User: The target is a DNA-binding transcriptional regulator from Pseudoxanthomonas, with an XRE-family HTH domain.

Target sequence: MVKVSDTLGKRLLQARSASGMTQGELAEAVGITQPSYSALERDISKSTSKIGSLARLLGVDAYWLETGEGAMRRSGLSEALTDYALPPETRRILHSLGKMTERKRKALLELISYSE

Starting antibody Fv, with VH and VL each numbered sequentially: VH: EVQLVESGGGLVQPGGSLRLSCAASGFTDSNNNTHWVRQAPGKGLEWVAYIIPVINKPYYADSVKGRFTISADTSKNTAYLQMNSLRAEDTAVYYCARPGGPSEYTLERLLYWGQGTLVTVSS VL: DIQMTQSPSSLSASVGDRVTITCRASQSINDDLAWYQQKPGKAPKLLIYSASILKSGVPSRFSGSRSGTDFTLTISSLQPEDFATYYCQQDYSSSRTFGQGTKVEIK

A model of the two together, with the target as the first chain:
């Protein structure tokens, strides 16, 4: 399996196509114009403040949507941790922990406890 | 396993009402955008309605606007189609369909369909 | 609503034949078109989305293409299991209209 897309616009197109929403429906849902949304999919606009809303509506991981890194589909843990109240950097850290194998997670947590 | 099950079909007089349900199970993502599509006996497919449950936003075919209401109960993973002021031309098998959500293992759209429930509107 | 005009309404063909089904949109819909297969008594099954992208597990003898507002589903070598009715559907606008269908019969 080859992961799709190396841009925000391509990841948006992939996720929207899988969701069955039109550009107009998605744009309306997040409170932007359809031309503004289209510019994101066409890689004319390279970023947006609406990543969290888009990821929620499209059913994808916000970190993956923004960066192309990590898993595309949210797990139950990742879904809980994408609450809009968390800072972006904290959200990125928690998503990384949720994607690790149990062995790696335990090793990292043990390393952190020693630093106290 | 992924499953969609429609229910609530039956025989009803013109002007009557029915409520259809689409119960989903086995889906592991939060993307539950649900469509209703109908097919009259011996006829083609007709898209009826669509809902985006996260924002409770419905869309309708012109043929059913003002008479049908789509809704969703995300806690029960179920979508509904409330059909009022039914007419003979509403007689059809009603299917629900929804995506399974994107997967990092495939780049394709996944769209699941139920088996359909028959609505007959007859004097 | 965007009108989808599908032709022919039915056809008969032999195993091994190339079959072509067309669908014309009443306005530009970009590549926002899907093709479905439906067998008697069954729910529709998605074959092609975004005009030309084959769904995983669909045999490679199926293909889709677009020229302007004209869309084509092609079966390069018809097989006995391809007896079915085929529908196009636009998903450019919220009112996701279907074509009227094409019944394919095997001689």
């Amino acid at each position: 399996m080859v992961k799709v897309s190396d841009t925000l616009g391509k990841r948006l197109l992939q996720a929207r196509s899988a969701s069955g929403m039109t550009q107009g429906e998605l744009a309306e849902a997040v409170g932007i114009t359809q031309p503004s949304y289209s510019a994101l999919e066409r890689d004319i606009s390279k970023s947006t403040s609406k990543i969290g809303s888009l990821a929620r509506l499209l059913g994808v991981d916000a970190y993956w949507l923004e960066t192309g890194e990590g898993a595309m589909r949210r797990s139950g843990l990742s879904e809980a941790l994408t609450d809009y109240a968390l800072p972006p950097e904290t959200r990125r850290i928690l998503h990384s922990l949720g994607k690790m194998t149990e062995r790696k997670r335990k090793a990292l947590l043990e390393l952190i406890s020693y630093s106290e | 396993e992924v499953q969609l099950v429609e229910s609530g079909g039956g025989l009803v007089q013109p002007g009557g009402s029915l409520r259809l349900s689409c119960a989903a199970s086995g889906f592991t993502d939060s993307n539950n955008n649900t469509h209703w599509v109908r097919q009259a006996p011996g006829k083609g497919l007709e898209w009826v309605a669509y809902i985006i449950p996260v924002i409770n936003k419905p869309y309708y075919a012109d043929s059913v606007k003002g008479r049908f209401t789509i809704s969703a109960d995300t806690s029960k993973n179920t979508a509904y189609l409330q059909m009022n002021s039914l007419r003979a031309e509403d007689t059809a098998v009603y299917y629900c369909a929804r995506p399974g959500g994107p997967s990092e293992y495939t780049l394709e759209r996944l769209l699941y369909w139920g088996q359909g429930t028959l609505v007959t509107v007859s004097s | 609503d965007i009108q989808m005009t599908q032709s022919p309404s039915s056809l008969s063909a032999s195993v091994g034949d190339r079959v072509t089904i067309t669908c014309r949109a009443s306005q530009s819909i970009n590549d926002d078109l899907a093709w479905y297969q439906q067998k008697p008594g069954k729910a529709p099954k998605l074959l092609i989305y975004s005009a030309s992208i084959l769904k995983s597990g669909v045999p490679s003898r199926f293909s889709g293409s677009r020229s302007g507002t004209d869309f084509t589903l092609t079966i390069s070598s018809l097989q006995p299991e391809d007896f079915a009715t085929y529908y196009c559907q636009q998903d450019y606008s919220s009112s996701r209209t279907f074509g009227q269908g094409t019944k394919v019969e095997i001689k």

All structures and effects on binding discussed here are computed predictions, not measurements.

What does V to L at position 54 of VH do?

Model: It is predicted to stabilize the complex considerably. In CDR-H2, V54 rests against target L57, while leucine reaches R56 as well. The longer hydrophobic side chain probably covers more of this helix. Elsewhere, VH L107 loses contact with target V4. This variant becomes the template.

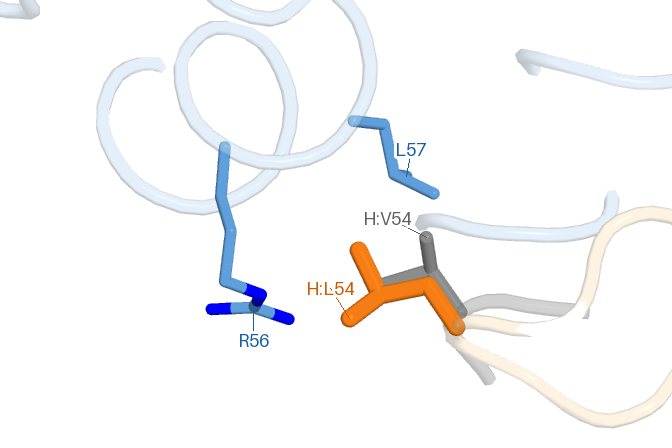
VH V to L at position 54 beside target R56 and L57, with the old side chain gray, the new one orange and target residues blue. Dashes in these pictures mark polar contacts in a single prediction; the text follows the consensus of the predictions, so the two can differ.

User: What about Y to G at position 50 of VH?

Model: The modelled interface deteriorates sharply. Y50, in CDR-H2, lies against target E25, and glycine removes the whole ring, probably leaving a gap. The variant has no reliable placement on the target, so that explanation is an inference. The template keeps tyrosine.

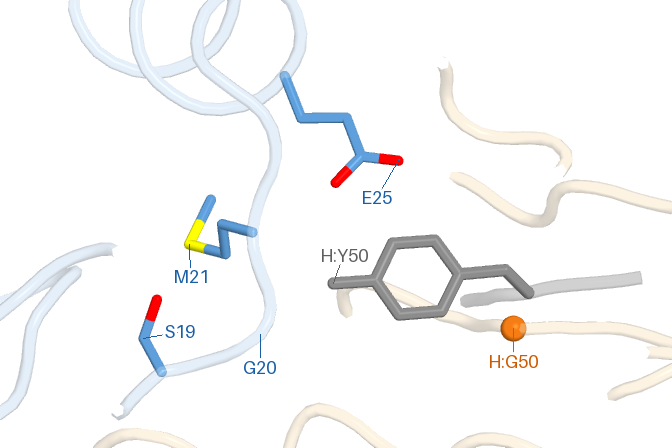
VH Y to G at position 50, with target S19, G20, M21 and E25.

User: And D to E at position 29 of VH?

Model: The predicted effect is strongly negative. D29, in CDR-H1, only grazes target R73, and glutamate yields no dependable binding geometry. The charge is unchanged, and so faint a contact does not explain the result. D29 stays.

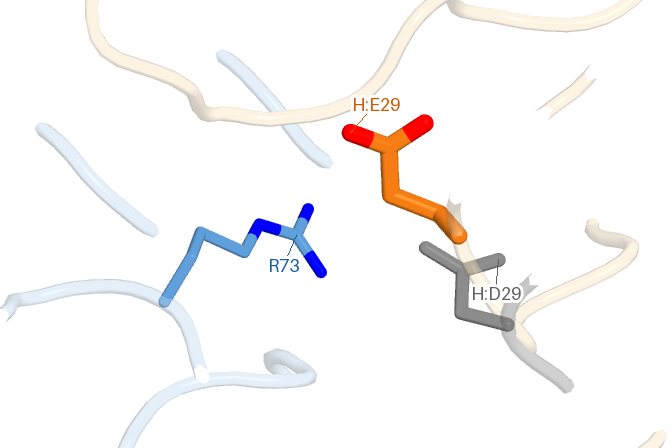
VH D to E at position 29, near target R73.

User: How does Y to G at position 59 of VH fare?

Model: It is predicted to destabilize the complex severely. Y59 is another CDR-H2 ring leaning on target E25. Glycine offers no comparable surface and makes the backbone more flexible, either of which could matter, though the variant's position on the target is uncertain. It is set aside.

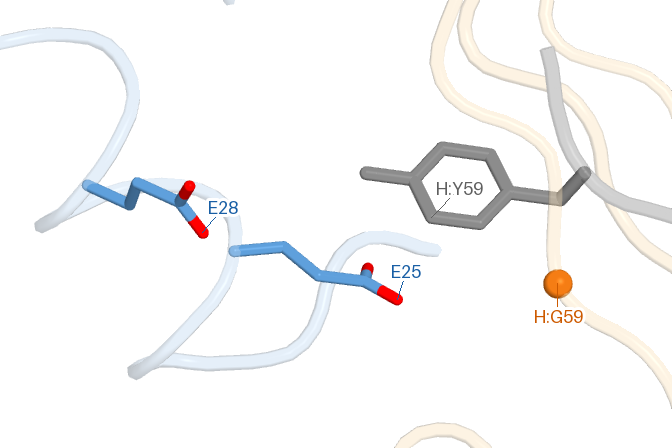
VH Y to G at position 59, with target E25 and E28.

User: What happens with P to A at position 102 of VH?

Model: The modelled interface becomes much worse. In the template, this CDR-H3 proline nestles against target A18 and V60, and its backbone hydrogen-bonds to target R73. No trustworthy arrangement emerges with alanine. Proline's ring may supply both nonpolar contact and a restraint on the loop, and it is retained.

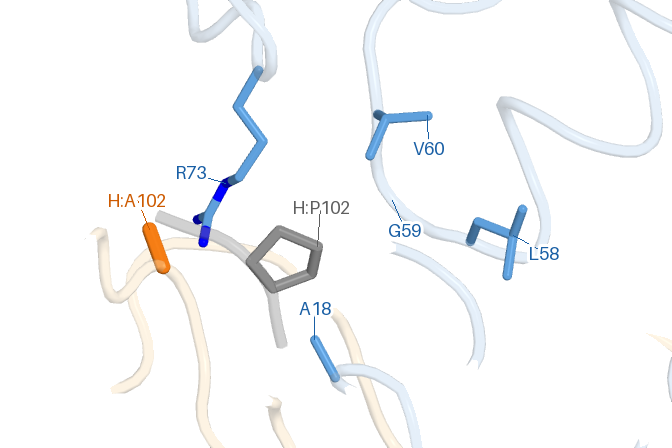
VH P to A at position 102, overlaid on the template's pose, with target A18, L58, G59, V60 and R73.

User: What does S to P at position 95 of VL do?

Model: Its predicted effect is negative. Neither residue at this CDR-L3 position touches the target consistently. Elsewhere, VL D32 gains a salt bridge with target R16, and VL Y92 meets target Q23 through packing and a hydrogen bond between backbones. These gains do not explain the decline, although proline might distort the loop. Serine stays.

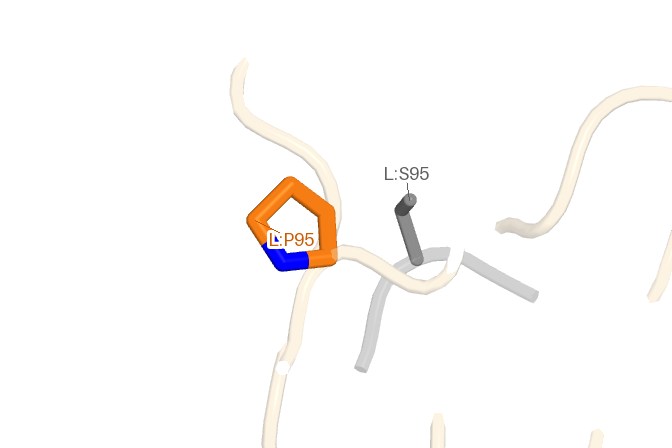
VL S to P at position 95, with no target residue close enough to be drawn.

User: And S to D at position 94 of VL?

Model: This is predicted to destabilize the complex greatly. S94, in CDR-L3, sits against target E25 and hydrogen-bonds to it. The variant cannot be placed with confidence, but aspartate would likely replace a hydrogen-bond donor with a negative charge that repels the glutamate. The template is unchanged.

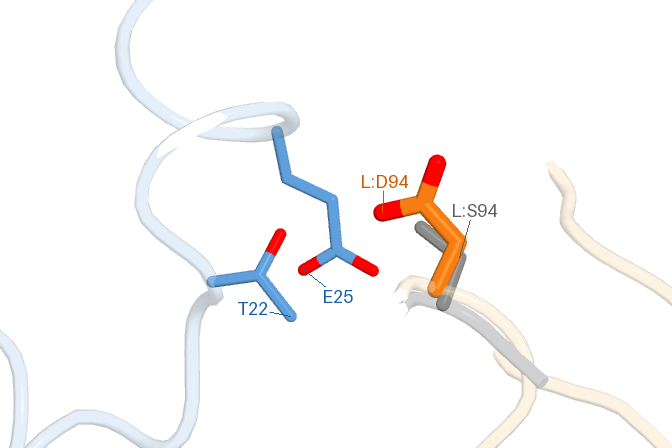
VL S to D at position 94, overlaid on the template's pose, with target T22 and E25.

User: What about I to T at position 55 of VH?

Model: The modelled interface deteriorates markedly. I55, in CDR-H2, makes a hydrophobic contact with target A29. Threonine is smaller and more polar, so it probably covers that methyl group poorly, though its own contacts remain unresolved. Isoleucine is kept.

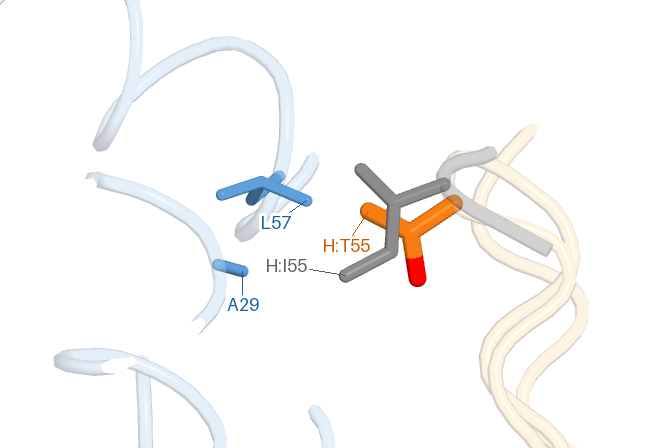
VH I to T at position 55, with target A29 and L57.

User: How does Y to I at position 59 of VH compare with the template?

Model: The predicted effect is heavily negative, and the binding geometry is again in doubt. Isoleucine is a substantial hydrophobic residue, yet, like glycine, it does not replace the tyrosine against target E25. Together, these variants suggest that the reach, flat ring or hydroxyl of Y59 matters. It stays.

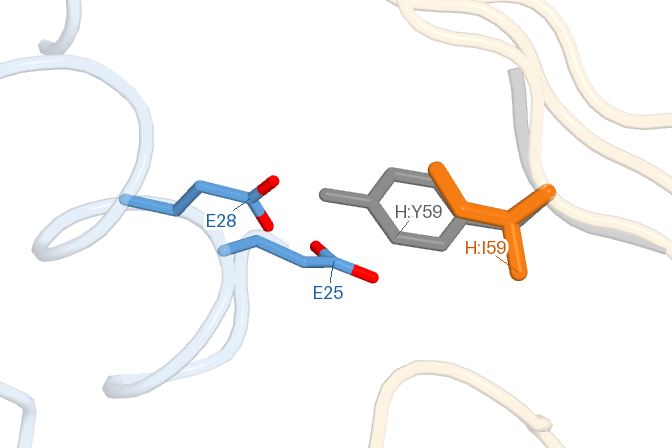
VH Y to I at position 59, overlaid on the template's pose, with target E25 and E28.

User: What follows from L to Q at position 107 of VH?

Model: A large predicted destabilization of the complex. L107, in CDR-H3, fits against target Q14, A15, W64 and M72, a mostly nonpolar patch. Burying glutamine's polar amide there would plausibly be costly, although the variant has no well-defined position to confirm this. The template retains leucine.

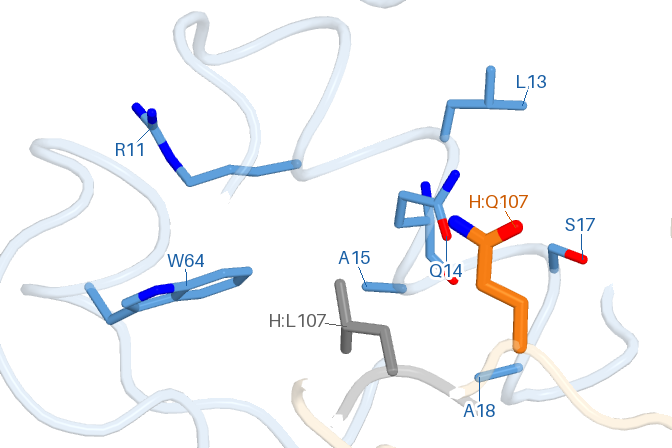
VH L to Q at position 107, overlaid on the template's pose, with target R11, L13, Q14, A15, S17, A18 and W64.

User: And K to A at position 57 of VH?

Model: The modelled interface suffers badly. K57, in CDR-H2, forms a salt bridge with target E28. Alanine has neither the charge nor the length for it, which is the likely cause, though how this variant would sit is unclear. Lysine remains.

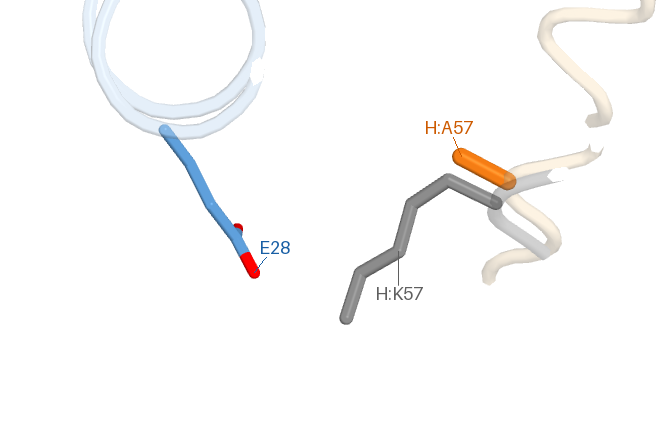
VH K to A at position 57, with target E28.

User: What does L to K at position 110 of VH do?

Model: The modelled interface improves greatly. Neither residue makes a lasting target contact, but the surrounding CDR-H3 changes its contacts. VH P102 trades target V60 for M72, VH E104 gains a hydrogen bond between its backbone and that of target M72, and VH Y105 settles against target A71. VH P99 loses target S19.

The benefit seems indirect, perhaps from a better fit of the loop along target A71 and M72. This variant is the new template.

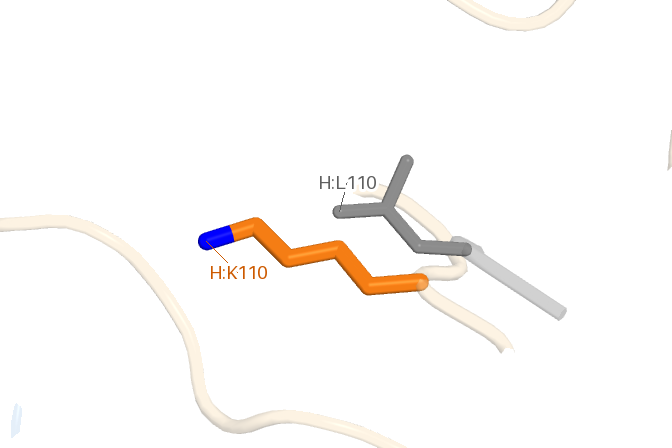
VH L to K at position 110, with no target residue near enough to be shown.

User: What about N to G at position 56 of VH?

Model: The predicted effect is essentially neutral. Neither residue engages the target steadily, which may be why this side chain is dispensable while its CDR-H2 neighbours I55 and K57 are sensitive. The mutation is not carried forward.

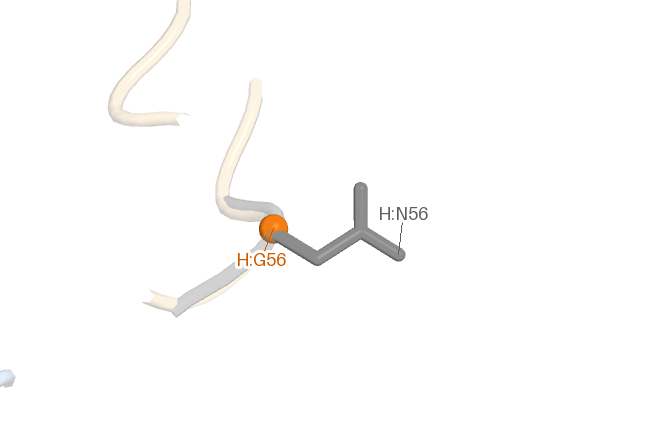
VH N to G at position 56, with no target residue within drawing range.

User: How does T to Y at position 106 of VH fare?

Model: The modelled interface is about as good as before. Threonine and tyrosine both merely brush target M72, so the larger ring apparently finds little extra surface from this CDR-H3 position. The template keeps threonine.

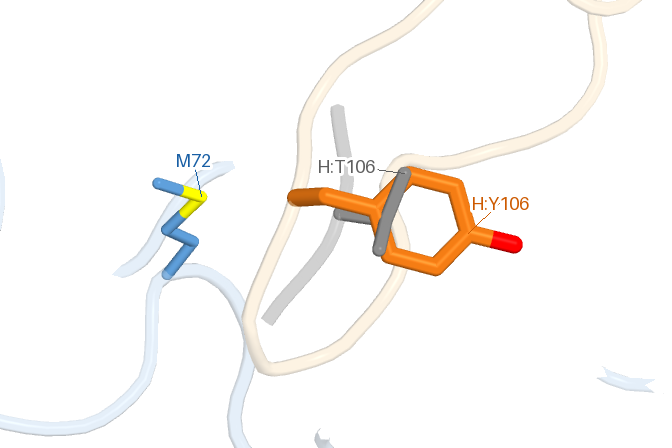
VH T to Y at position 106, with the template overlaid on the variant's pose, near target M72.

User: And S to D at position 50 of VL?

Model: The complex's predicted stability hardly changes. S50, in CDR-L2, hydrogen-bonds to target S17, whereas aspartate makes only glancing contact with it. Meanwhile, VH P102 regains target V60. The hydrogen bond may be minor, or the changes may offset each other. Serine stays.

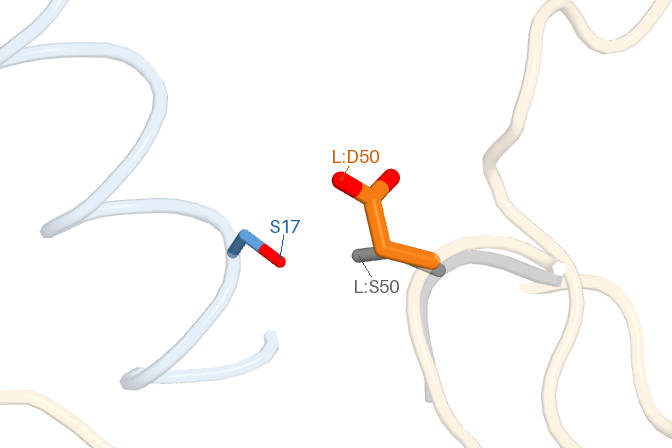
VL S to D at position 50, with target S17.

User: Which design is best overall?

Model: The one combining V to L at position 54 and L to K at position 110, both in VH. Its modelled interface is far better than the starting design's and is predicted with confidence.

Its sequence is: VH: EVQLVESGGGLVQPGGSLRLSCAASGFTDSNNNTHWVRQAPGKGLEWVAYIIPLINKPYYADSVKGRFTISADTSKNTAYLQMNSLRAEDTAVYYCARPGGPSEYTLERKLYWGQGTLVTVSS VL: DIQMTQSPSSLSASVGDRVTITCRASQSINDDLAWYQQKPGKAPKLLIYSASILKSGVPSRFSGSRSGTDFTLTISSLQPEDFATYYCQQDYSSSRTFGQGTKVEIK

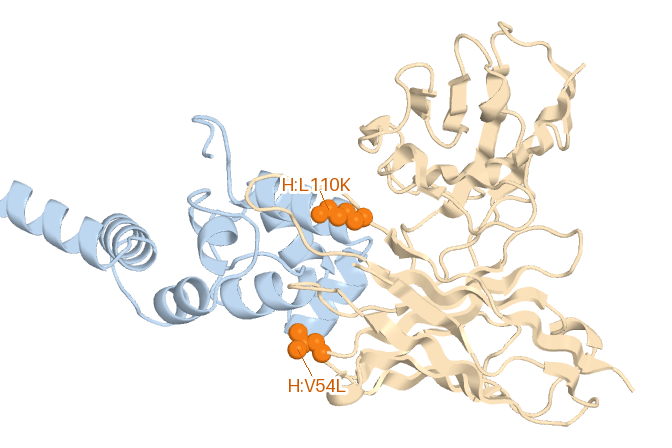
The whole final complex, with the target pale blue, the binder pale orange and side chains that differ from the start as orange spheres.

User: What does this target want from a binder?

Model: The predictions favor hydrophobic side chains on its nonpolar patches: leucine at VH 107 against target W64 and its neighbours, leucine at VH 54 against target R56 and L57, and isoleucine at VH 55 over target A29.

Around the target's acidic E25 and E28, they favor tyrosines at VH 50 and 59, serine at VL 94 and a positive charge at VH 57. VL R96 also forms a salt bridge with target E25, though no variant tests it.

They further favor proline at VH 102 and lysine at VH 110, probably for shaping CDR-H3, and aspartate at VH 29 for unclear reasons. VH 56, VH 106 and VL 50 tolerate the mutations tried.

The changes to avoid, by these predictions, are a negative charge beside target E25, polar residues on the nonpolar patches, loss of the contacting tyrosines or VH K57, and proline at VL 95.